Designing a minibinder for a bacterial hemerythrin HHE cation binding domain protein

The target is a bacterial hemerythrin HHE cation binding domain protein.

Target sequence: MSAGQIPAGHEPVQSFADCHTGIVQVLNGLGELPALLASAHKAQAVAGQVDTFFQQVIVLHHREEEDDLFPAVLASATAGEERDEVERLIARLTSEHRQLEASFHRLLPAIEMIRHGALAPLDRADVAGLVREYLAHASFEEAIFLPKAHAILGRNSDHMAALGLSLHIRHASEDVRRRFGSV

Starting binder sequence: MPSAVERLRRRLENGEMSDEELKRAIFRDFDRLVDRLFRLHPRIIRNRSDGDPDPDRGLLRQFIRLYKRFVRFEREMVDVLEEIERRRRR

Here is the predicted structure of the unmutated complex.
């Protein structure tokens, strides 16, 4: 048996103690509010980073691959089985780009709301799915396509040089537009 | 001979255009140069693939010459645009 075996503050006194308990619980909530606001501001920052990353990095990177890298690798591939394999890999990677971009676009409205301080819902499964799918895409590209691309491009130094210069032009152009492009 | 960016800068300094008009003109000229470079790149790839005879070395040289113009133009435009941005800040 504990110290609470006798009814503490039988009705009148206990009512005041119970009221103070409720007050303290609300005050504890007030005390937590600064940390919760810090978490909310962090969510805004992360949402802004994700929005910027998608708009300025992912889409540009997919376009560089599709407009510059993939055509260069395909053109440098030996006709026959090697070119057919490259075509299949490029088709898969391009299809995955469209699927990932569509998935990002479905999440963007909520991400933009959160970036601006709104309490928009984000489906945990949708976010986890997108992250997993992008990591799998990147991993496949790094393990399978890029080594083949390096080997194939290495056989044609003019194509490699042109690709390198074109990537620099694209990166510099996007940087200038990002820094100075709005009126 | 003054560059295209320097000619535009002189017009700004002479009061012949606003900062915003200068930015638009610079980006218009920049975009034209970039477009010209990206039209050449596919031609270089097509000339040296699939066992085609006689690659056109002139296309790569032309691309490199335009690339050098791009590098100079970009450097000059960044200098001008940074100056404009400094004036826009309080």

All structures and effects on binding described here come from computation, not from experiment.

1. What do I45L and S49Y, both in the binder's second helix, do to the starting design? Result: The pair is predicted to be advantageous. Ile45 rests against target Ala72 and Ala75 and makes a backbone hydrogen bond to target His159. Leu45 keeps these contacts and also packs against target Pro71 and His159, so its shape may suit this largely nonpolar patch better. Ser49 only grazes target Ala75, and Tyr49 likewise only brushes target Arg155 and Asn156. Nearby, binder Asn47 gains a backbone hydrogen bond to target His159. Neither replacement is tested alone, and both are carried forward in the parent sequence, the best design so far.

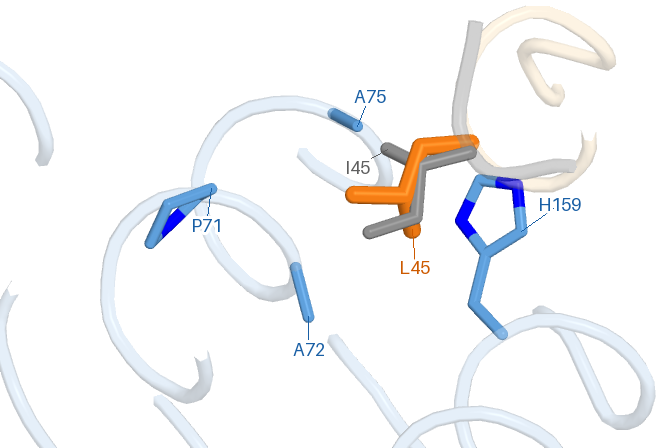
I45L is shown with the old side chain in gray, the new one in orange, and target Pro71, Ala72, Ala75 and His159 in blue. Here and below, any dashes link polar atoms that lie close in one sampled model; the discussion ignores those that don't recur across predictions.

2. How does the parent sequence respond to L37A and N47A in the second helix? Result: These replacements are predicted to be tolerated, with little net change. Ala37 still reaches target Ile169, as Leu37 does, suggesting that the longer side chain is dispensable. Ala47 lacks the backbone hydrogen bond from Asn47 to target His159, and binder Leu45 loses its own bond to that residue. New packing elsewhere, including binder Phe30 against target Val176, may compensate. The parent sequence is unchanged.

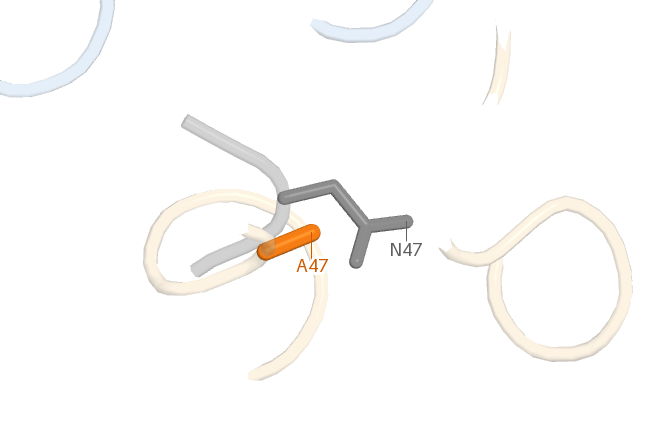
N47A is shown with no target residue near enough to be drawn.

3. What follows from placing aromatic side chains in the second and third helices with R24F and M77W? Result: The combination is predicted to be damaging. Arg24 lies against target Val183 and Met77 against target Val176, whereas neither Phe24 nor Trp77 holds a lasting contact with the target. Binder Glu74 also loses touch with target Val176. Flexible chains may reach these valines more easily than rigid rings do. Neither replacement is kept.

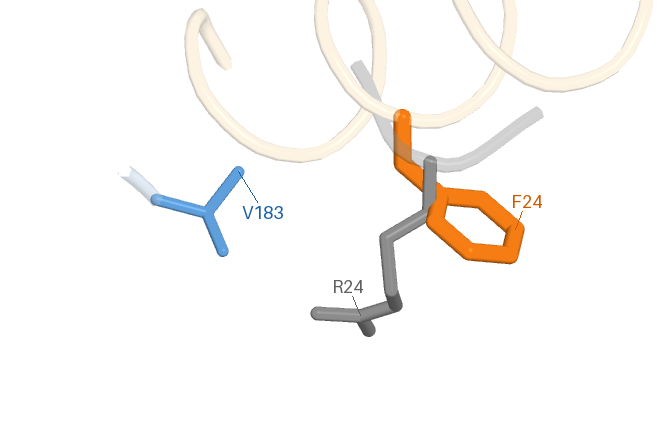
R24F is shown with target Val183.

4. How does a design with N47Q in the second helix and V78E in the third fare? Result: This pair is predicted to be severely damaging. In the parent sequence, Asn47 makes a backbone hydrogen bond to target His159, and Val78 sits against target Phe180. The new design cannot be placed reliably on the target, so its contacts are unknown. A charged carboxylate beside the phenylalanine ring is a plausible cause, but a role for Gln47 cannot be excluded. The parent sequence stands.

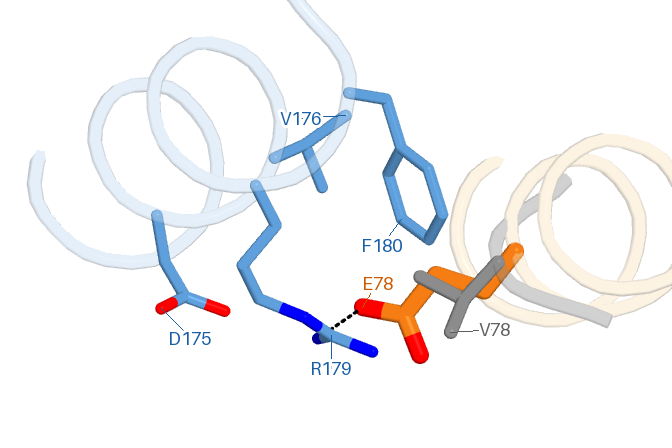
V78E is shown with target Asp175, Val176, Arg179 and Phe180.

5. What is the effect of K23R with L45A, toward opposite ends of the second helix? Result: Together they are predicted to be damaging. Arg23 preserves the hydrogen bond that Lys23 makes to the backbone of target Phe180. Ala45 still touches target His159 but gives up the backbone hydrogen bond to it, along with leucine's packing against target Pro71, Ala72 and Ala75. Binder Ile44 and Asn47 also lose backbone hydrogen bonds to that histidine. A methyl group is probably too small to hold this end of the helix in place. Both replacements are dropped.

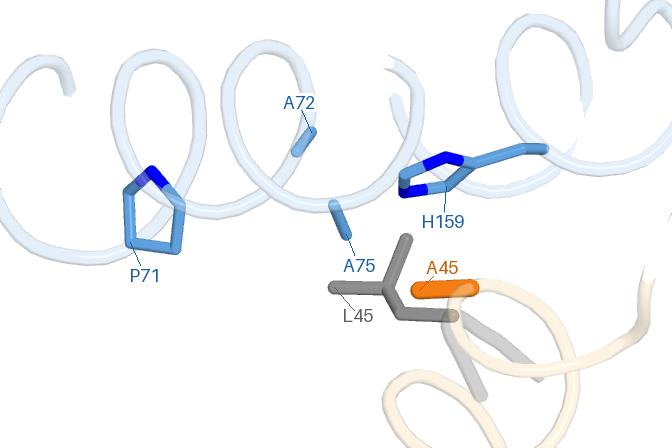
L45A is shown with target Pro71, Ala72, Ala75 and His159.

6. What happens when F27L and L37A shrink two nonpolar side chains of the second helix? Result: The smaller residues are predicted to be tolerated. Phe27 packs against target Val176 and Phe180, which Leu27 only skims, and Ala37 retains just a faint version of leucine's contact with target Ile169. Meanwhile, binder Phe30, Val34 and His41 gain packing against target Val176, Ser173 and Ser166, respectively, which may offset the losses. With no clear gain, the parent sequence is retained.

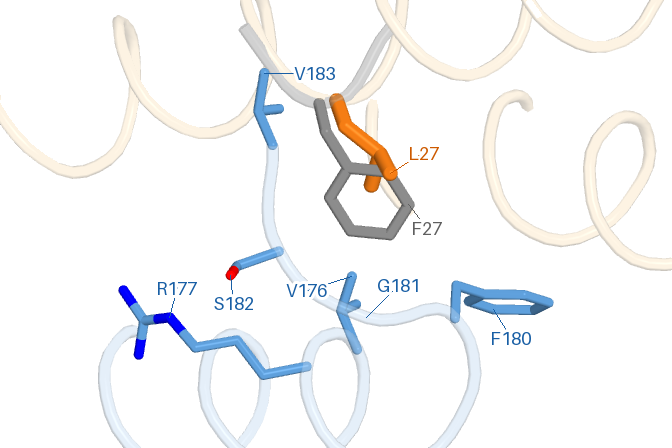
F27L is shown with target residues including Val176, Phe180, Gly181 and Val183.

7. How do F30I in the second helix and I64L in the third affect the design? Result: Although both preserve nonpolar character, the pair is predicted to be severely damaging. In the parent sequence, Phe30 lies against target Ser173, while Ile64 scarcely reaches target Leu165. No dependable arrangement of the new complex emerges, so contacts cannot explain the outcome. A β-branched isoleucine may be a poor substitute for the flat ring at position 30, but the two effects are not separated. Neither replacement goes forward.

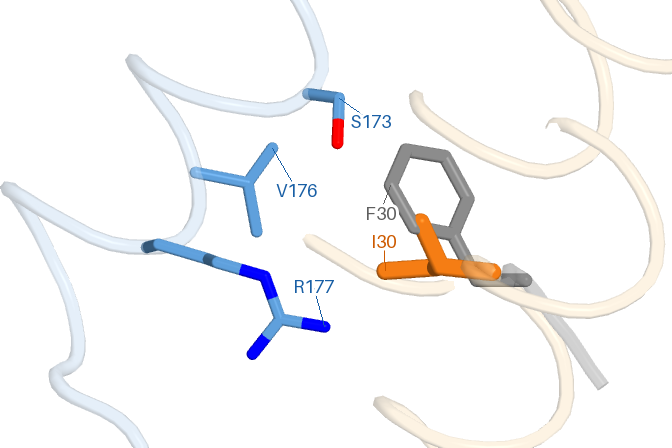
F30I is shown with target Ser173, Val176 and Arg177.

8. What comes of combining L37A with H41Y, one turn apart on the second helix? Result: This design is predicted to be strongly advantageous. His41 contacts target Ala162 and hydrogen bonds to target Ser166. Tyr41 instead hydrogen bonds to the backbone of target Asp68 and packs against target Asp68, Ala162, Leu163 and Ser166. Its longer, hydroxyl-tipped side chain thus spans two target helices, a plausible source of the gain. Ala37 keeps leucine's contact with target Ile169, and binder Phe63 now reaches target Ser166 and Ile169. Because H41Y is not tested alone, the credit belongs to the pair. Both join I45L and S49Y in the new parent sequence.

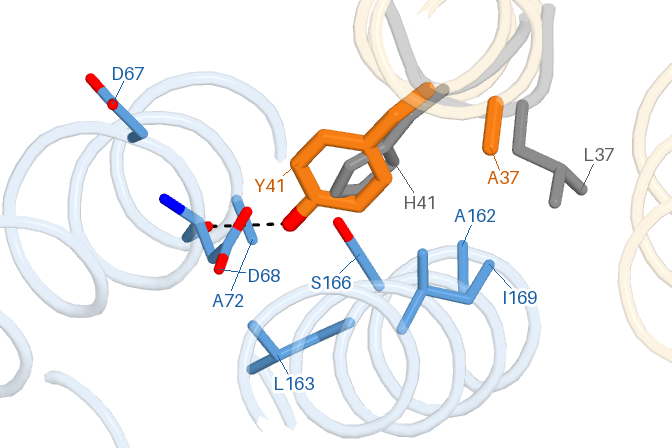
H41Y and L37A are shown with target residues including Asp68, Ala162, Leu163, Ser166 and Ile169.

9. How does this parent sequence respond to K23Y in the second helix and F70Q in the third? Result: The change is predicted to be damaging. Tyr23 keeps lysine's hydrogen bond to the backbone of target Phe180 and adds packing against target Phe180 and Val183. However, Phe70 covers target Ile169 and Ala172, and Gln70 hardly meets them. Exchanging a ring for a polar amide over this nonpolar surface may cost more than the tyrosine supplies. The design is set aside.

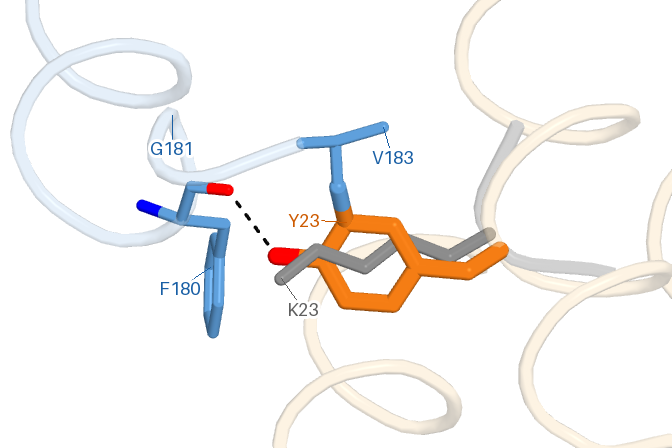
K23Y is shown with target Phe180, Gly181 and Val183.

10. What do S3T, in a loop near the binder's amino terminus, and F27W do? Result: Both together are predicted to be tolerated. Neither serine nor threonine at position 3 has a persistent target contact. In the current parent sequence, Phe27 lies against target Val176, Arg177, Phe180, Gly181 and Ser182, and Trp27 keeps all but the glycine. Binder Phe30 and Val34 lose their contacts with target Val176 and Ile169, respectively. The site appears to accommodate a larger ring without rewarding it, and the parent sequence stays.

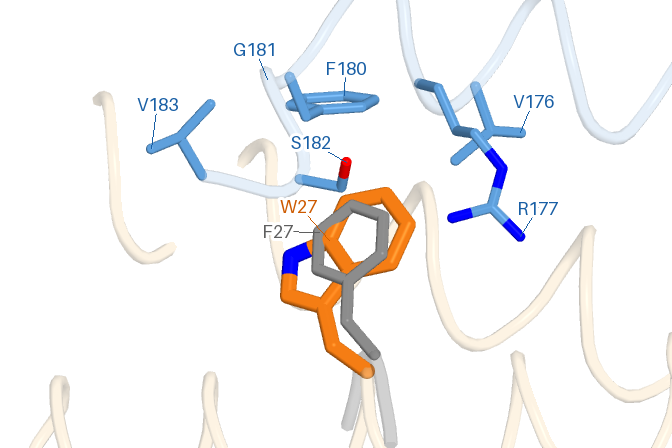
F27W is shown with target residues including Val176, Arg177, Phe180 and Ser182.

11. What happens with F27M and F30W, on neighboring turns of the second helix? Result: The exchange is predicted to be tolerated, leaving the design about level with the parent sequence. Of the surface that Phe27 covers, Met27 retains only target Val176, and binder Asp31 loses its salt bridge to target Arg177. Trp30 keeps the contacts of Phe30 with target Ser173 and Val176 and extends to target Ala172. The larger ring may make up for some of the lost coverage. Neither replacement is adopted.

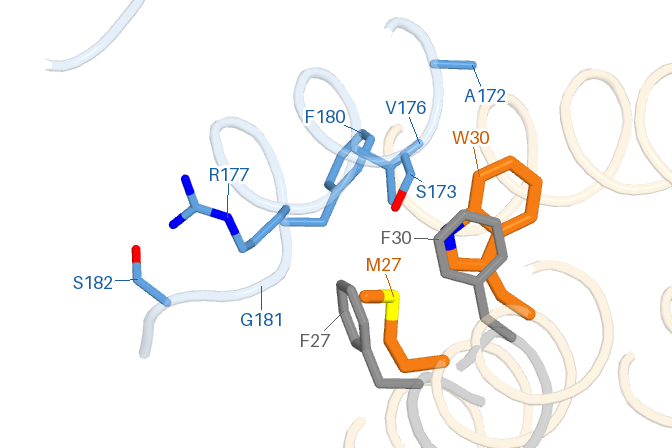
F27M and F30W are shown with target residues including Ala172, Ser173, Val176, Arg177 and Phe180.

12. How does a design with R24K in the second helix and L81Y in the third compare? Result: It is predicted to be tolerated, with no clear gain or loss. Lys24 lacks arginine's contact with target Val183, while Tyr81 packs against target Phe180 as Leu81 does. Binder Glu85 loses its contact with that ring. Position 81 seems able to use either an aliphatic or an aromatic surface, and the contact from position 24 appears expendable here. The parent sequence remains.

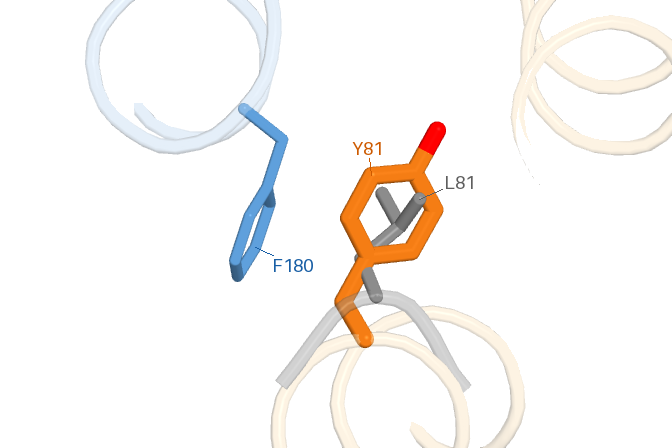
L81Y is shown with target Phe180.

13. What is the effect of pairing F27L with E74D in the third helix? Result: These shorter side chains are predicted to be tolerated. Leu27 trades the broad coverage of Phe27 for contact with target Val183 alone, and Asp74 only brushes target Val176, against which Glu74 packs. The salt bridge from binder Asp31 to target Arg177 also disappears, as does the contact from binder Val78 to target Phe180. The contacts do not explain why these losses cost so little. The replacements are not carried forward.

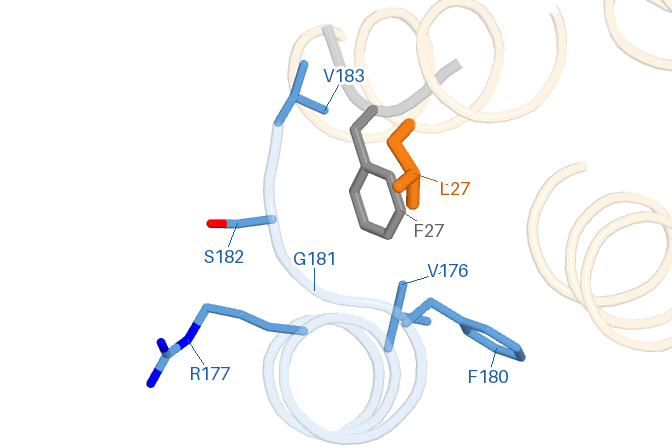
F27L is shown with target residues including Val176, Arg177, Phe180 and Val183.

14. What follows from Y67M and V78I, both in the third helix? Result: This combination is predicted to be damaging. Tyr67 packs against target Leu165, His168 and Ile169 and hydrogen bonds to the histidine. Met67 keeps the packing but has no hydroxyl, and the bond is lost. Ile78 stays against target Phe180, like Val78. The missing bond or ring at position 67 is a likely explanation, though added bulk at position 78 could contribute. The parent sequence is kept.

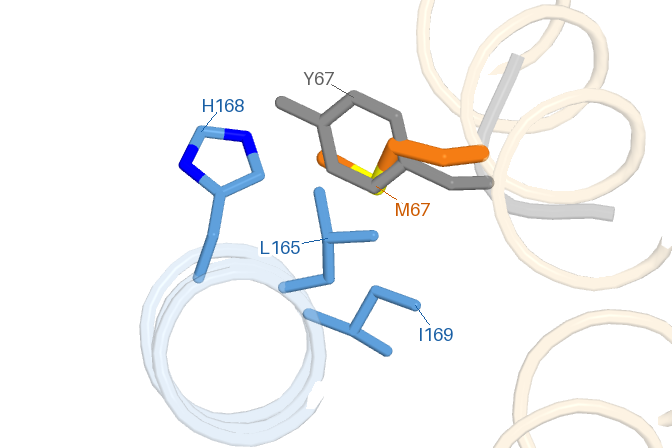
Y67M is shown with target Leu165, His168 and Ile169.

15. How do the adjacent third-helix replacements F63L and I64V fare? Result: They are predicted to be tolerated. Leu63 holds on to target Ala162 and Leu165 but lacks the reach of Phe63 to target Ser166 and Ile169. Val64, like Ile64, makes only glancing contact with target Leu165. Binder Arg57 gains packing and a salt bridge with target Asp158, perhaps balancing the smaller nonpolar surface. The parent sequence does not change.

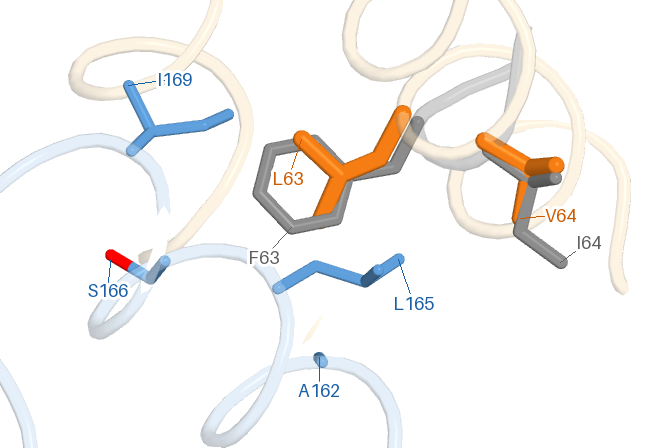
F63L and I64V are shown with target Ala162, Leu165, Ser166 and Ile169.

16. What happens when F27D and L45N put polar side chains into the second helix? Result: The pair is predicted to be severely damaging. Asp27 forms a salt bridge with target Arg177, and it touches target Val183 and hydrogen bonds to its backbone, but the ring's packing over target Val176, Phe180 and their neighbors is gone. Asn45 contacts target Pro71, Ala72 and Ala75 but loses leucine's packing and backbone hydrogen bond with target His159. The new polar interactions probably fail to repay the lost hydrophobic contact and the cost of stripping water from these side chains. Neither replacement is kept.

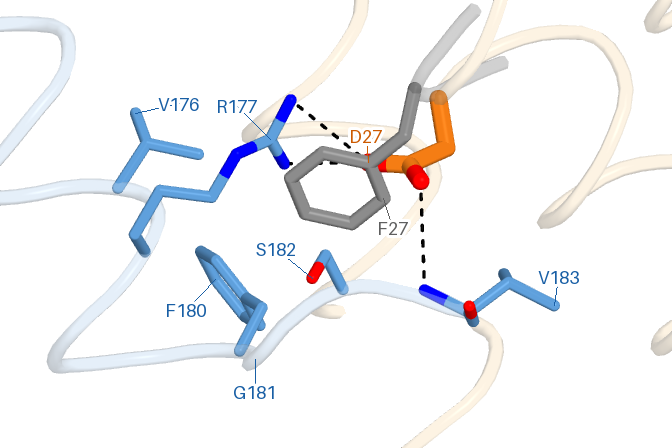
F27D is shown with target residues including Val176, Arg177, Phe180 and Val183.

The best design overall is design 8, which carries L37A, H41Y, I45L and S49Y. Relative to the starting binder, this set is predicted to be strongly advantageous.

Final binder sequence: MPSAVERLRRRLENGEMSDEELKRAIFRDFDRLVDRAFRLYPRILRNRYDGDPDPDRGLLRQFIRLYKRFVRFEREMVDVLEEIERRRRR

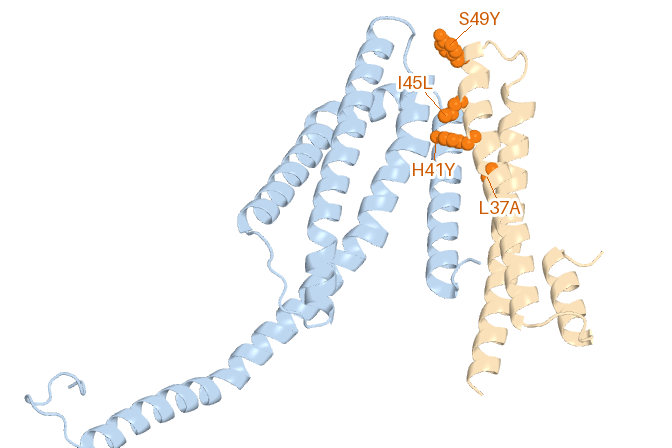
The whole final complex is shown with the target in pale blue, the binder in pale orange, and the side chains changed by L37A, H41Y, I45L and S49Y as orange spheres.

The predictions favor a binder whose second and third helices lay a mostly nonpolar face along the target helix running from Asp158 to Phe180. At one end, they favor binder Tyr41, which reaches the backbone of target Asp68, and binder Leu45, which spans target Pro71, Ala72 and His159, although each arrives with a partner replacement. In the middle, binder Phe38, Phe63, Tyr67 and Phe70 surround target Ile169. The preferred designs keep a hydrogen-bonding tyrosine at position 67 and a ring at 70, while alanine suffices at 37 and leucine is tolerated at 63.

At the other end, around target Val176 and Phe180, the predictions favor an aromatic residue at binder position 30 and a sizable nonpolar one at 27, where phenylalanine, tryptophan, leucine and methionine all serve. They also favor retaining binder Met77 and Val78, with leucine or tyrosine at 81. Salt bridges from binder Asp31 and Glu82 to target Arg177 and Arg179 flank this patch, though the first can be lost with little net effect.

With the caution that every replacement is tested in a pair, the predictions argue against negative charge at binder position 27 or 78, alanine or asparagine at 45, isoleucine at 30, methionine at 67, glutamine at 70, and bulky rings at 24 and 77 together.